The binder covered a mixed surface on its target, a bacterial YgiT-type zinc finger domain-containing protein: a loop bearing two adjacent phenylalanines, a strand available for backbone pairing, and a helical stretch with both nonpolar and charged side chains.

Target sequence: MLPMNKCFFCSGDLVEKQVTEIVRGGGNTATLNVKALVCQSCGERYYHADVVRQFEEIKAKLETQKTEDFKLVGQAFEIS

Starting minibinder, 67 residues: QSSYKVEAILFQAEKNGVTYALYFAVDDEGKRKLVVQVGEIIAILDKRKADEETAERVKRNIKKQIQ

Predicted complex (target, then binder):
């Protein structure tokens, strides 16, 4: 991994952290914990490409309702 | 298939085998994003406007950091 310790927007320090991310698709929401570099000054998050591909795969599964291997943790309701 | 489509490549460079890229991309809702890639690390800069002024600032900072 290359040394990358400064944010490209604000030059703040990047720190590796576990973060919870939300992926939306098909009227559903999934969450997962991933590792990111987080700028301590402006909060920008940097991800390994594998994590970005994981987000895209999860989004595609949500959009096509192929979520049989996801754990259901709750429901969301719209008030009309 | 990716939920982002590259709209314009603003900067590319390679140093010590590492690719640096800055580009505009459009998501599946039509929203424009500014994206930075450093090797295997990707950031989608959502906290600021994806406009030319911001892109120029980021480009200058990338160039400064790669010498």

Nothing here was measured in an experiment; all structures and binding outcomes were computational predictions.

In the starting model, the binder's fourth strand ran alongside target Tyr46 and Tyr47, while its helix and third strand gathered around target Phe8 and Phe9. Binder loops reached the charged residues Glu44, Glu56 and Lys59 of the target. Each variant was made from, and compared with, the best design so far, called the working design.

## Variant 1: S3G+D28K

Both mutations lay in binder loops. Ser3 had hydrogen-bonded to target Glu56, and Asp28 had formed a salt bridge with target Lys59 while sitting near the like-charged Glu63. The variant was predicted to bind about equally well, so the working design stayed unchanged. Gly3 only grazed Glu56, and Lys28 paired with Glu63. Trading one salt bridge for another and easing a repulsion may have offset the lost hydrogen bond.

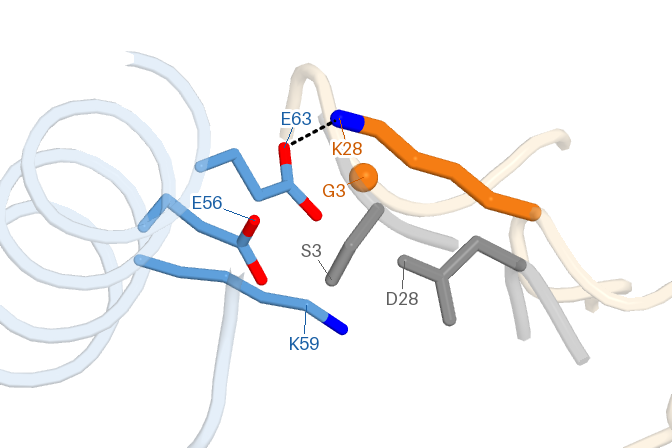
D28K and S3G beside target Glu56, Lys59 and Glu63, with old side chains in gray, new ones in orange and target residues in blue. These views use one predicted model apiece and draw its polar contacts as dashes; the description keeps to bonds found in a majority of the models.

## Variant 2: R48W+N61W

Binder Arg48, in a loop, had rested against target Phe9. Asn61, in the binder's helix, had touched Phe8 and hydrogen-bonded to the backbone of both phenylalanines. Carrying two new tryptophans, the binder was expected to bind far worse than the working design. It could not be placed reliably on the target. A bulky indole probably could not reproduce the close backbone bonding of asparagine, though neither mutation was tested alone.

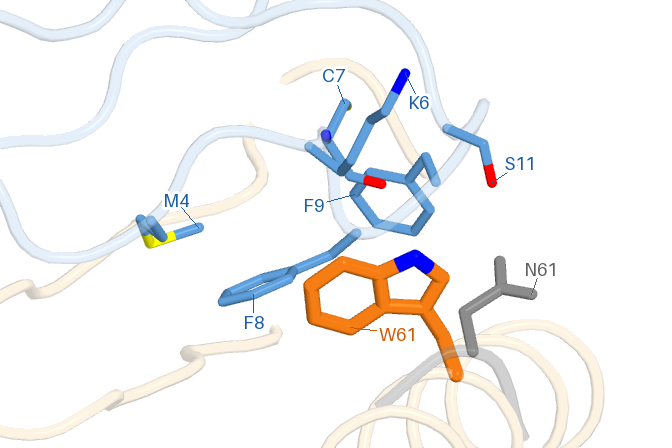
N61W with the target segment that includes Cys7, Phe8 and Phe9.

## Variant 3: S3G+L45I

Binder Ser3, the partner of target Glu56, was changed together with Leu45, a loop residue lying against target Glu44. Computationally, this binder bound unfavorably compared with the working design. No dependable arrangement of the complex emerged. Since S3G had been tolerated alongside D28K, suspicion fell on isoleucine, whose branching near the backbone may have strained the loop.

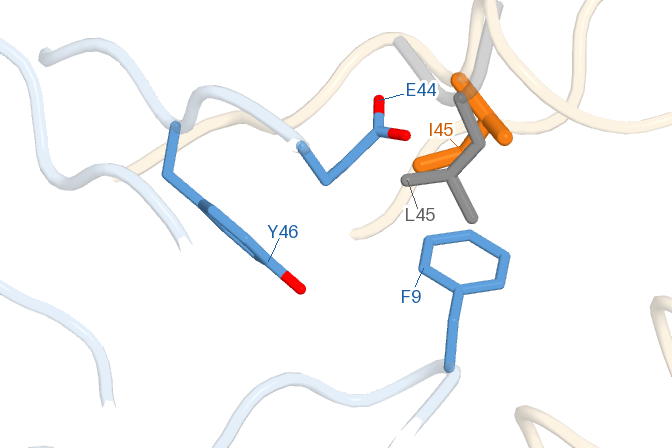
L45I near target Phe9, Glu44 and Tyr46.

## Variant 4: I41M+I42E+L45Y+K47G

On the binder's fourth strand, Ile41 had nestled among target Met4, Tyr46, Tyr47 and His48, while Ile42 had paired backbones with Tyr47 and touched Ala49 and Val52. In the following loop, Leu45 and Lys47 had met target Glu44, with Lys47 also reaching Gly43. The prediction was that this variant bound worse. Its position on the target was uncertain. Losing two nonpolar, strand-favoring isoleucines was a plausible cause, but the four mutations could not be separated.

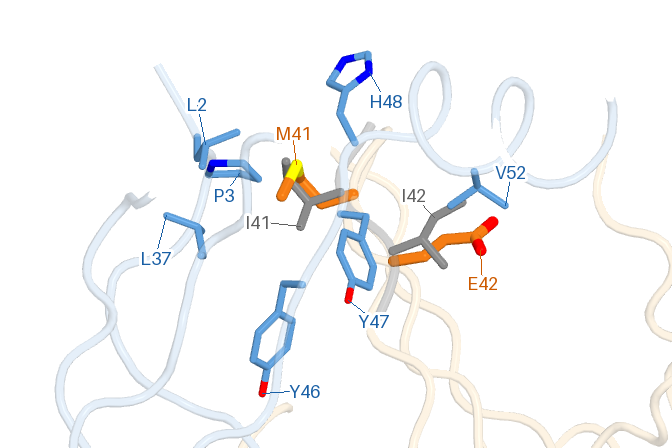
I41M and I42E with target residues including Tyr46, Tyr47, His48 and Val52.

## Variant 5: V58I+I62M

In the binder's helix, Val58 had contacted target Phe9, and Ile62 had contacted Phe8. With these mutations, the binder was modelled as binding better and became the working design. Ile58 reached both rings, and Met62 stayed against Phe8. Binder Ile41 also gained contact with target Pro3, and binder Arg57 bonded to the Phe9 backbone. An extra carbon at 58 and a more flexible chain at 62 may together have fitted the aromatic pair more closely.

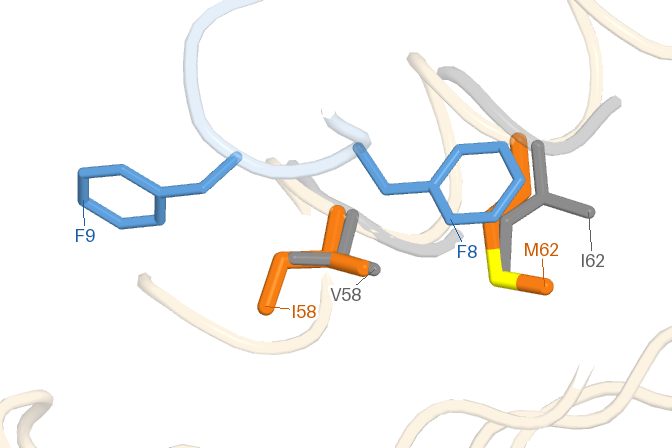
V58I and I62M beside target Phe8 and Phe9.

## Variant 6: D28L+R57E

Binder Asp28 had paired with target Lys59, and Arg57 had lain along target Phe9 while bonding to its backbone. In the computation, binding compared unfavorably with that of the working design. Leu28 found no lasting partner, and Glu57 scarcely reached Phe9. That ring also lost binder Thr54, though it gained Leu45. Removing both a salt bridge and arginine's long, hydrogen-donating side chain likely explained the decline.

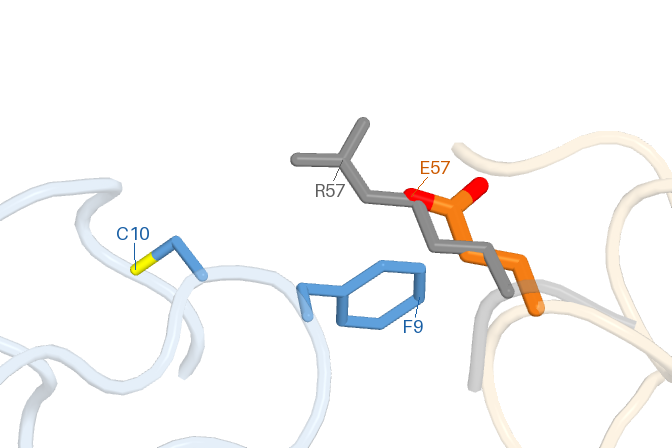
R57E near target Phe9 and Cys10.

## Variant 7: E40K+A43V

Binder Glu40, just before the fourth strand, had touched target His48 and paired backbones with Ala49. Ala43, within that strand, had sat against target Tyr46. The E40K+A43V variant was predicted to bind far worse. With no trustworthy model of the complex, contacts could not explain why. Either the charge reversal or the added branching beside Tyr46 might have been responsible.

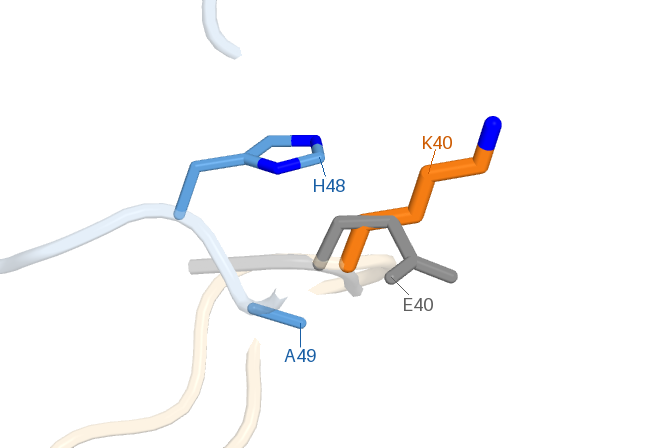
E40K beside target His48 and Ala49.

## Variant 8: S2Y+Y4W+R48I+Q65S

Near the binder's N-terminus, Ser2 and Tyr4 had only brushed target Glu56. Binder Arg48 had touched Phe9 and formed a salt bridge with Glu44, while Gln65, late in the helix, had contacted target Lys6 and Phe8 and bonded to the Cys7 backbone. Carrying all four mutations, the binder was expected to bind better, and it became the working design.

Tyr2 and Trp4 both settled against target Val52. Ile48 kept the Phe9 contact without the salt bridge, and Ser65 made only glancing contacts. Binder Lys47 engaged target Gly43 and Glu44, while Asn61 lost its bond to Phe9. Aromatic cover for the nonpolar Val52 may have outweighed the polar losses, but no single mutation could be credited.

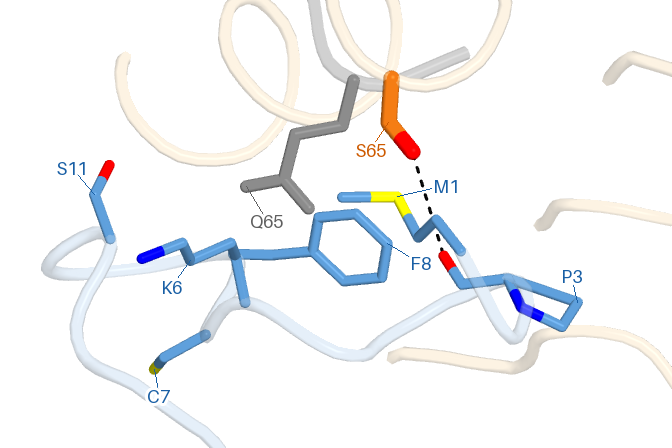
Q65S with target residues including Pro3, Lys6, Cys7 and Phe8.

## Variant 9: E14V+A43N

Glu14, on the binder's first strand, had made no consistent contact with the target, whereas Ala43 had adjoined target Tyr46. Computationally, this binder bound far less favorably than the working design. Its placement was unresolved, leaving the cause open. Even a residue outside the interface can matter through the binder's own fold, so the loss could not simply be assigned to position 43.

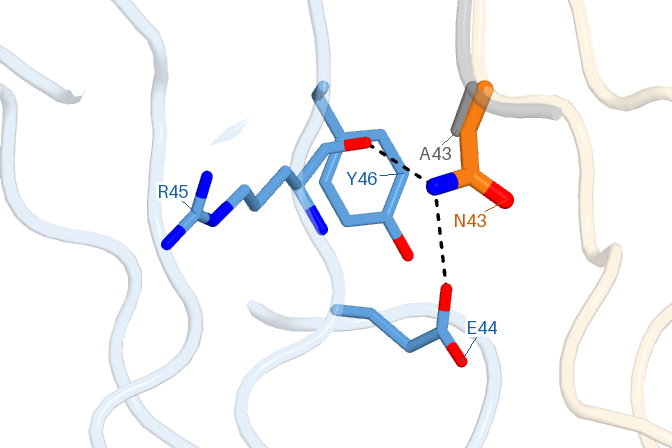
A43N alongside target Glu44, Arg45 and Tyr46.

## Variant 10: A43D+R57V

Binder Ala43 had touched target Tyr46, and Arg57 had held Phe9 through close contact and a hydrogen bond. The variant's predicted binding was far worse. Asp43 still met Tyr46 but brought a negative charge up against target Glu44. Val57 hardly reached the phenylalanines, and binder Lys47 let go of Gly43 and Glu44. Charge repulsion and the missing arginine probably both contributed.

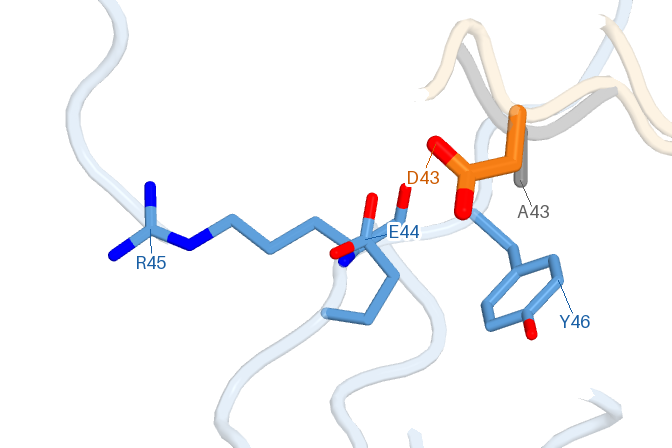
A43D beside target Glu44, Arg45 and Tyr46.

## Variant 11: V38M+E40L

Val38, on the binder's third strand, had contacted target Pro3, Met4 and Phe8. Binder Glu40 had hydrogen-bonded to His48 as well as pairing with Ala49. Carrying V38M+E40L, the binder was computed to bind far worse than the working design. Met38 lost Phe8, Leu40 kept only the backbone pairing, and binder Arg57 lost its bond to Phe9. Nonpolar bulk apparently could not replace the fit of valine and the polar contact of glutamate.

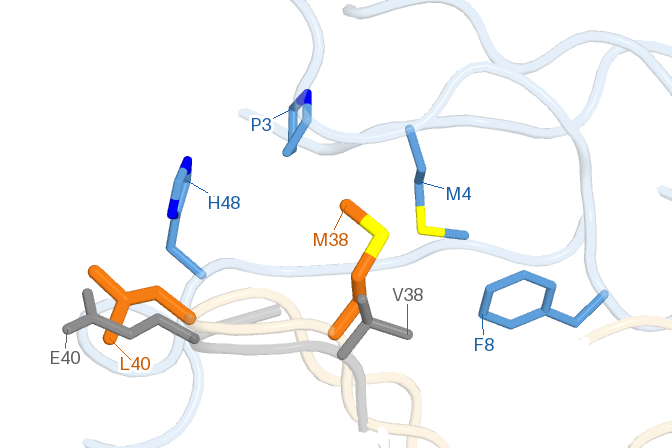
E40L and V38M with target Pro3, Met4, Phe8 and His48.

## Variant 12: I41E+I58L

Binder Ile41 had occupied the patch formed by target Met4, Tyr46, Tyr47 and His48, and Ile58 had spanned both phenylalanines. In the model, binding was much less favorable than for the working design. No convincing binding geometry was found. Burying a carboxylate in that largely nonpolar patch was likely costly, although the changed shape at 58 may have added to the loss.

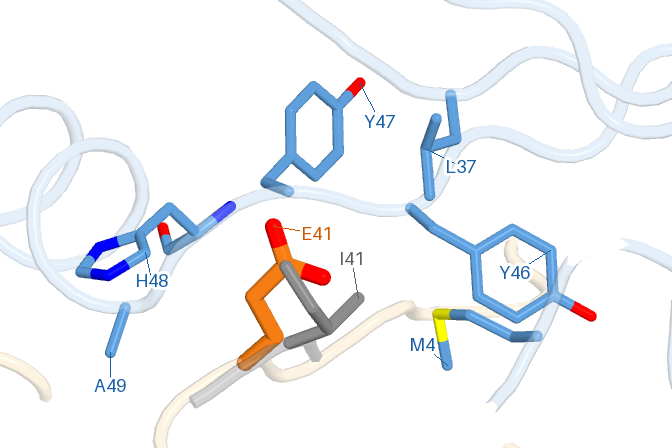
I41E, with the variant overlaid on the earlier design's pose, near target Met4, Tyr46, Tyr47 and His48.

## Variant 13: I41V+D46T

Binder Ile41, in that same patch, was changed along with Asp46, a loop residue that had only skimmed target Glu44. The variant was predicted to bind far worse. Val41 retained Met4 and Tyr46 but no longer reached Tyr47 or His48. Thr46 gained a backbone hydrogen bond to Glu44, while binder Ser3 lost its bond to Glu56. The contacts suggested that even one carbon fewer left the patch underfilled, though the threonine's share was unknown.

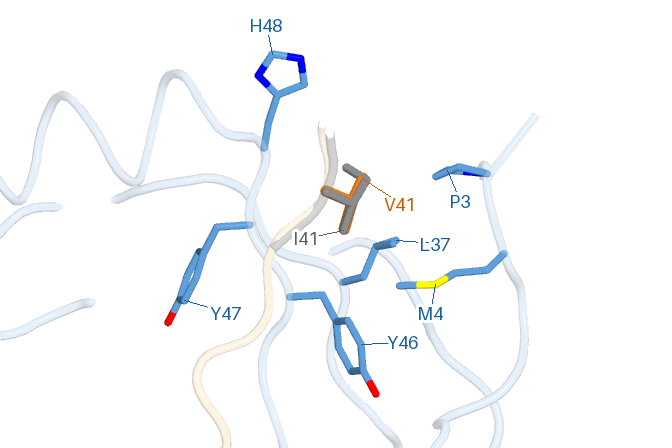
I41V among target residues including Met4, Tyr46, Tyr47 and His48.

## Variant 14: A43N+I48R

Binder Ala43 had leaned on target Tyr46, and Ile48, here returned to its original arginine, had touched Phe9. With this pair, the binder was expected to bind better, and it became the working design.

Asn43 kept the Tyr46 contact and hydrogen-bonded to target Glu44 and the Arg45 backbone. Arg48 kept Phe9, restored the Glu44 salt bridge and bonded to the backbone of target Cys42. Binder Leu45 gained Phe9, while Lys47 lost its contacts. A neutral amide and a positive charge plausibly suited this acidic spot. A43N had also appeared in the much poorer variant 9, so either E14V had done the harm there or Asn43 needed Arg48 nearby.

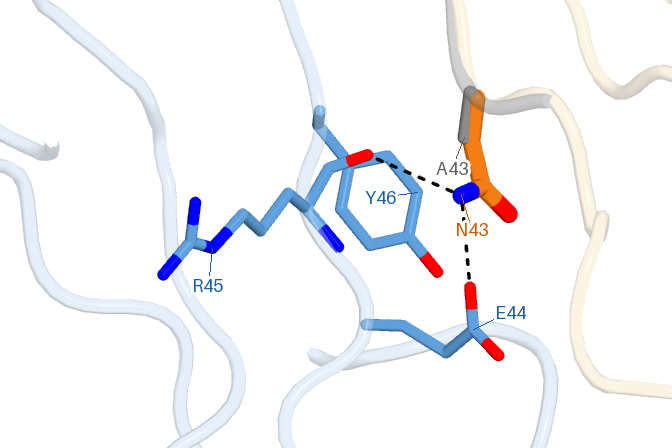
A43N with target Glu44, Arg45 and Tyr46.

## Variant 15: L45V+N61Y

Binder Leu45 had bridged target Phe9 and Glu44, and Asn61 had touched Phe8 and bonded to its backbone. Computationally, the variant bound far less favorably than the working design. Val45 reached only Phe9, and Tyr61 met Phe8 without the hydrogen bond. Binder Asp46 and Lys47 gained backbone bonds to Glu44, but Ser3, Trp4 and Ile41 lost interactions elsewhere. As in variant 2, a large ring at 61 may have displaced the binder.

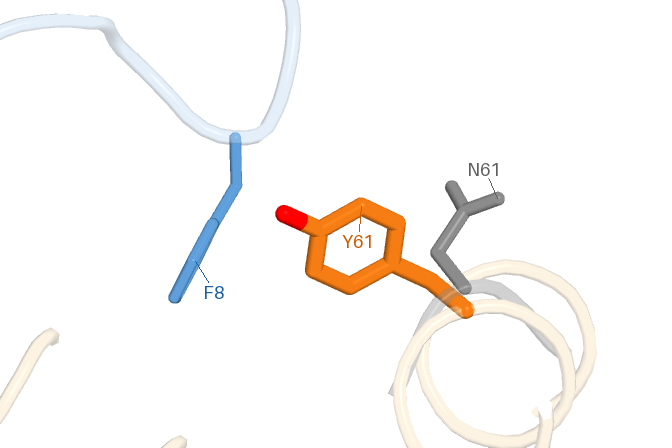
N61Y beside target Phe8, with the old binder overlaid on the new pose.

## Variant 16: D28E+S65M

Binder Asp28 had sat near target Lys59 and Glu63, and Ser65 had by now come to rest against Phe8. The D28E+S65M variant bound worse in the prediction. Glu28 preserved both the attraction and the repulsion, while Met65 reached target Lys6, Phe8 and Ser11. Binder Tyr20 and Asn61 gained interactions with the phenylalanines, but Asn43 lost its bond to Arg45. The contacts did not readily explain the outcome, since touching more of the target brought no benefit.

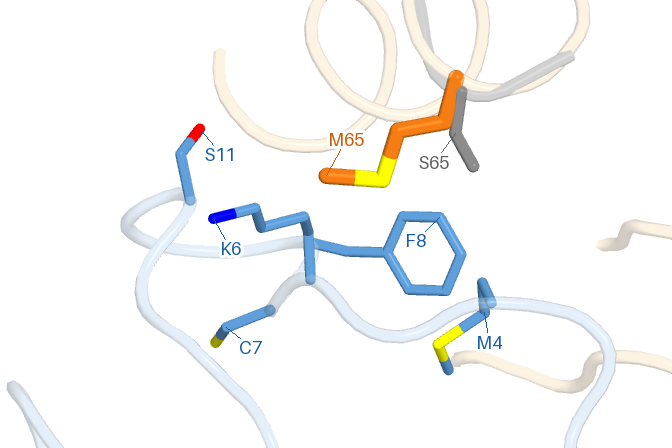
S65M near target Lys6, Phe8 and Ser11.

## Variant 17: R57M+S65Q

In the binder's helix, Arg57 had lain against target Phe9 and bonded to its backbone, and Ser65 had touched Phe8. Carrying these mutations, the binder was predicted to bind far worse than the working design. Met57 kept the contact without the hydrogen bond, and Gln65 met target Lys6, Phe8 and the Cys7 backbone. Binder Leu45, Arg48 and Thr54 also lost interactions. Every variant replacing Arg57 had fared poorly, suggesting that its hydrogen bond mattered, although it was never mutated alone.

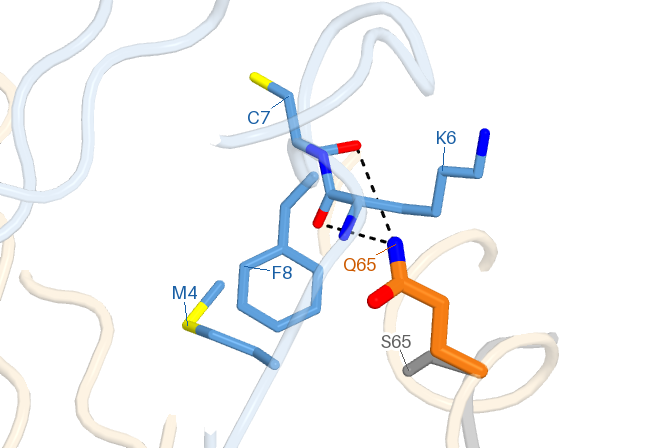
S65Q beside target Met4, Lys6, Cys7 and Phe8.

## The final design and the target's preferences

Variant 14 was the best design overall. It carried S2Y+Y4W+A43N+V58I+I62M+Q65S relative to the start and was predicted to bind far better than that design, with a confidently modelled interface.

Final sequence: QYSWKVEAILFQAEKNGVTYALYFAVDDEGKRKLVVQVGEIINILDKRKADEETAERIKRNMKKSIQ

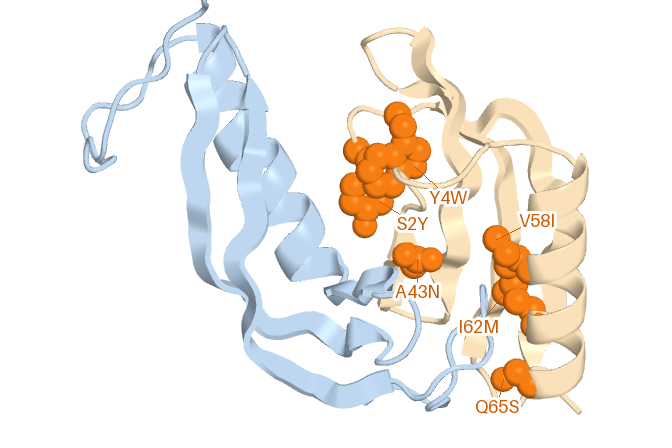
The whole final complex, with the target in pale blue, the binder in pale orange and side chains that differ from the start as orange spheres.

The predictions favored a close nonpolar enclosure of target Phe8 and Phe9, built from binder Val36, Val38, Leu45, Ile58 and Met62. Binder Arg57 and Asn61 supplied hydrogen bonds to that loop's backbone, and a small serine sufficed at 65.

Along the target's strand, they favored backbone pairing through binder Glu40 and Ile42, with isoleucine filling the patch at 41. Target Glu44 was best met by a neutral amide at binder position 43 together with arginine at 48, and target Val52 by aromatic residues at binder positions 2 and 4.

Because mutations always came in groups, these preferences remained inferences. Within that limit, the predictions favored avoiding acidic side chains at binder positions 41 to 43, a shorter residue at 41, branching near the backbone at 45, large rings at 61, and the loss of Glu40 or Arg57.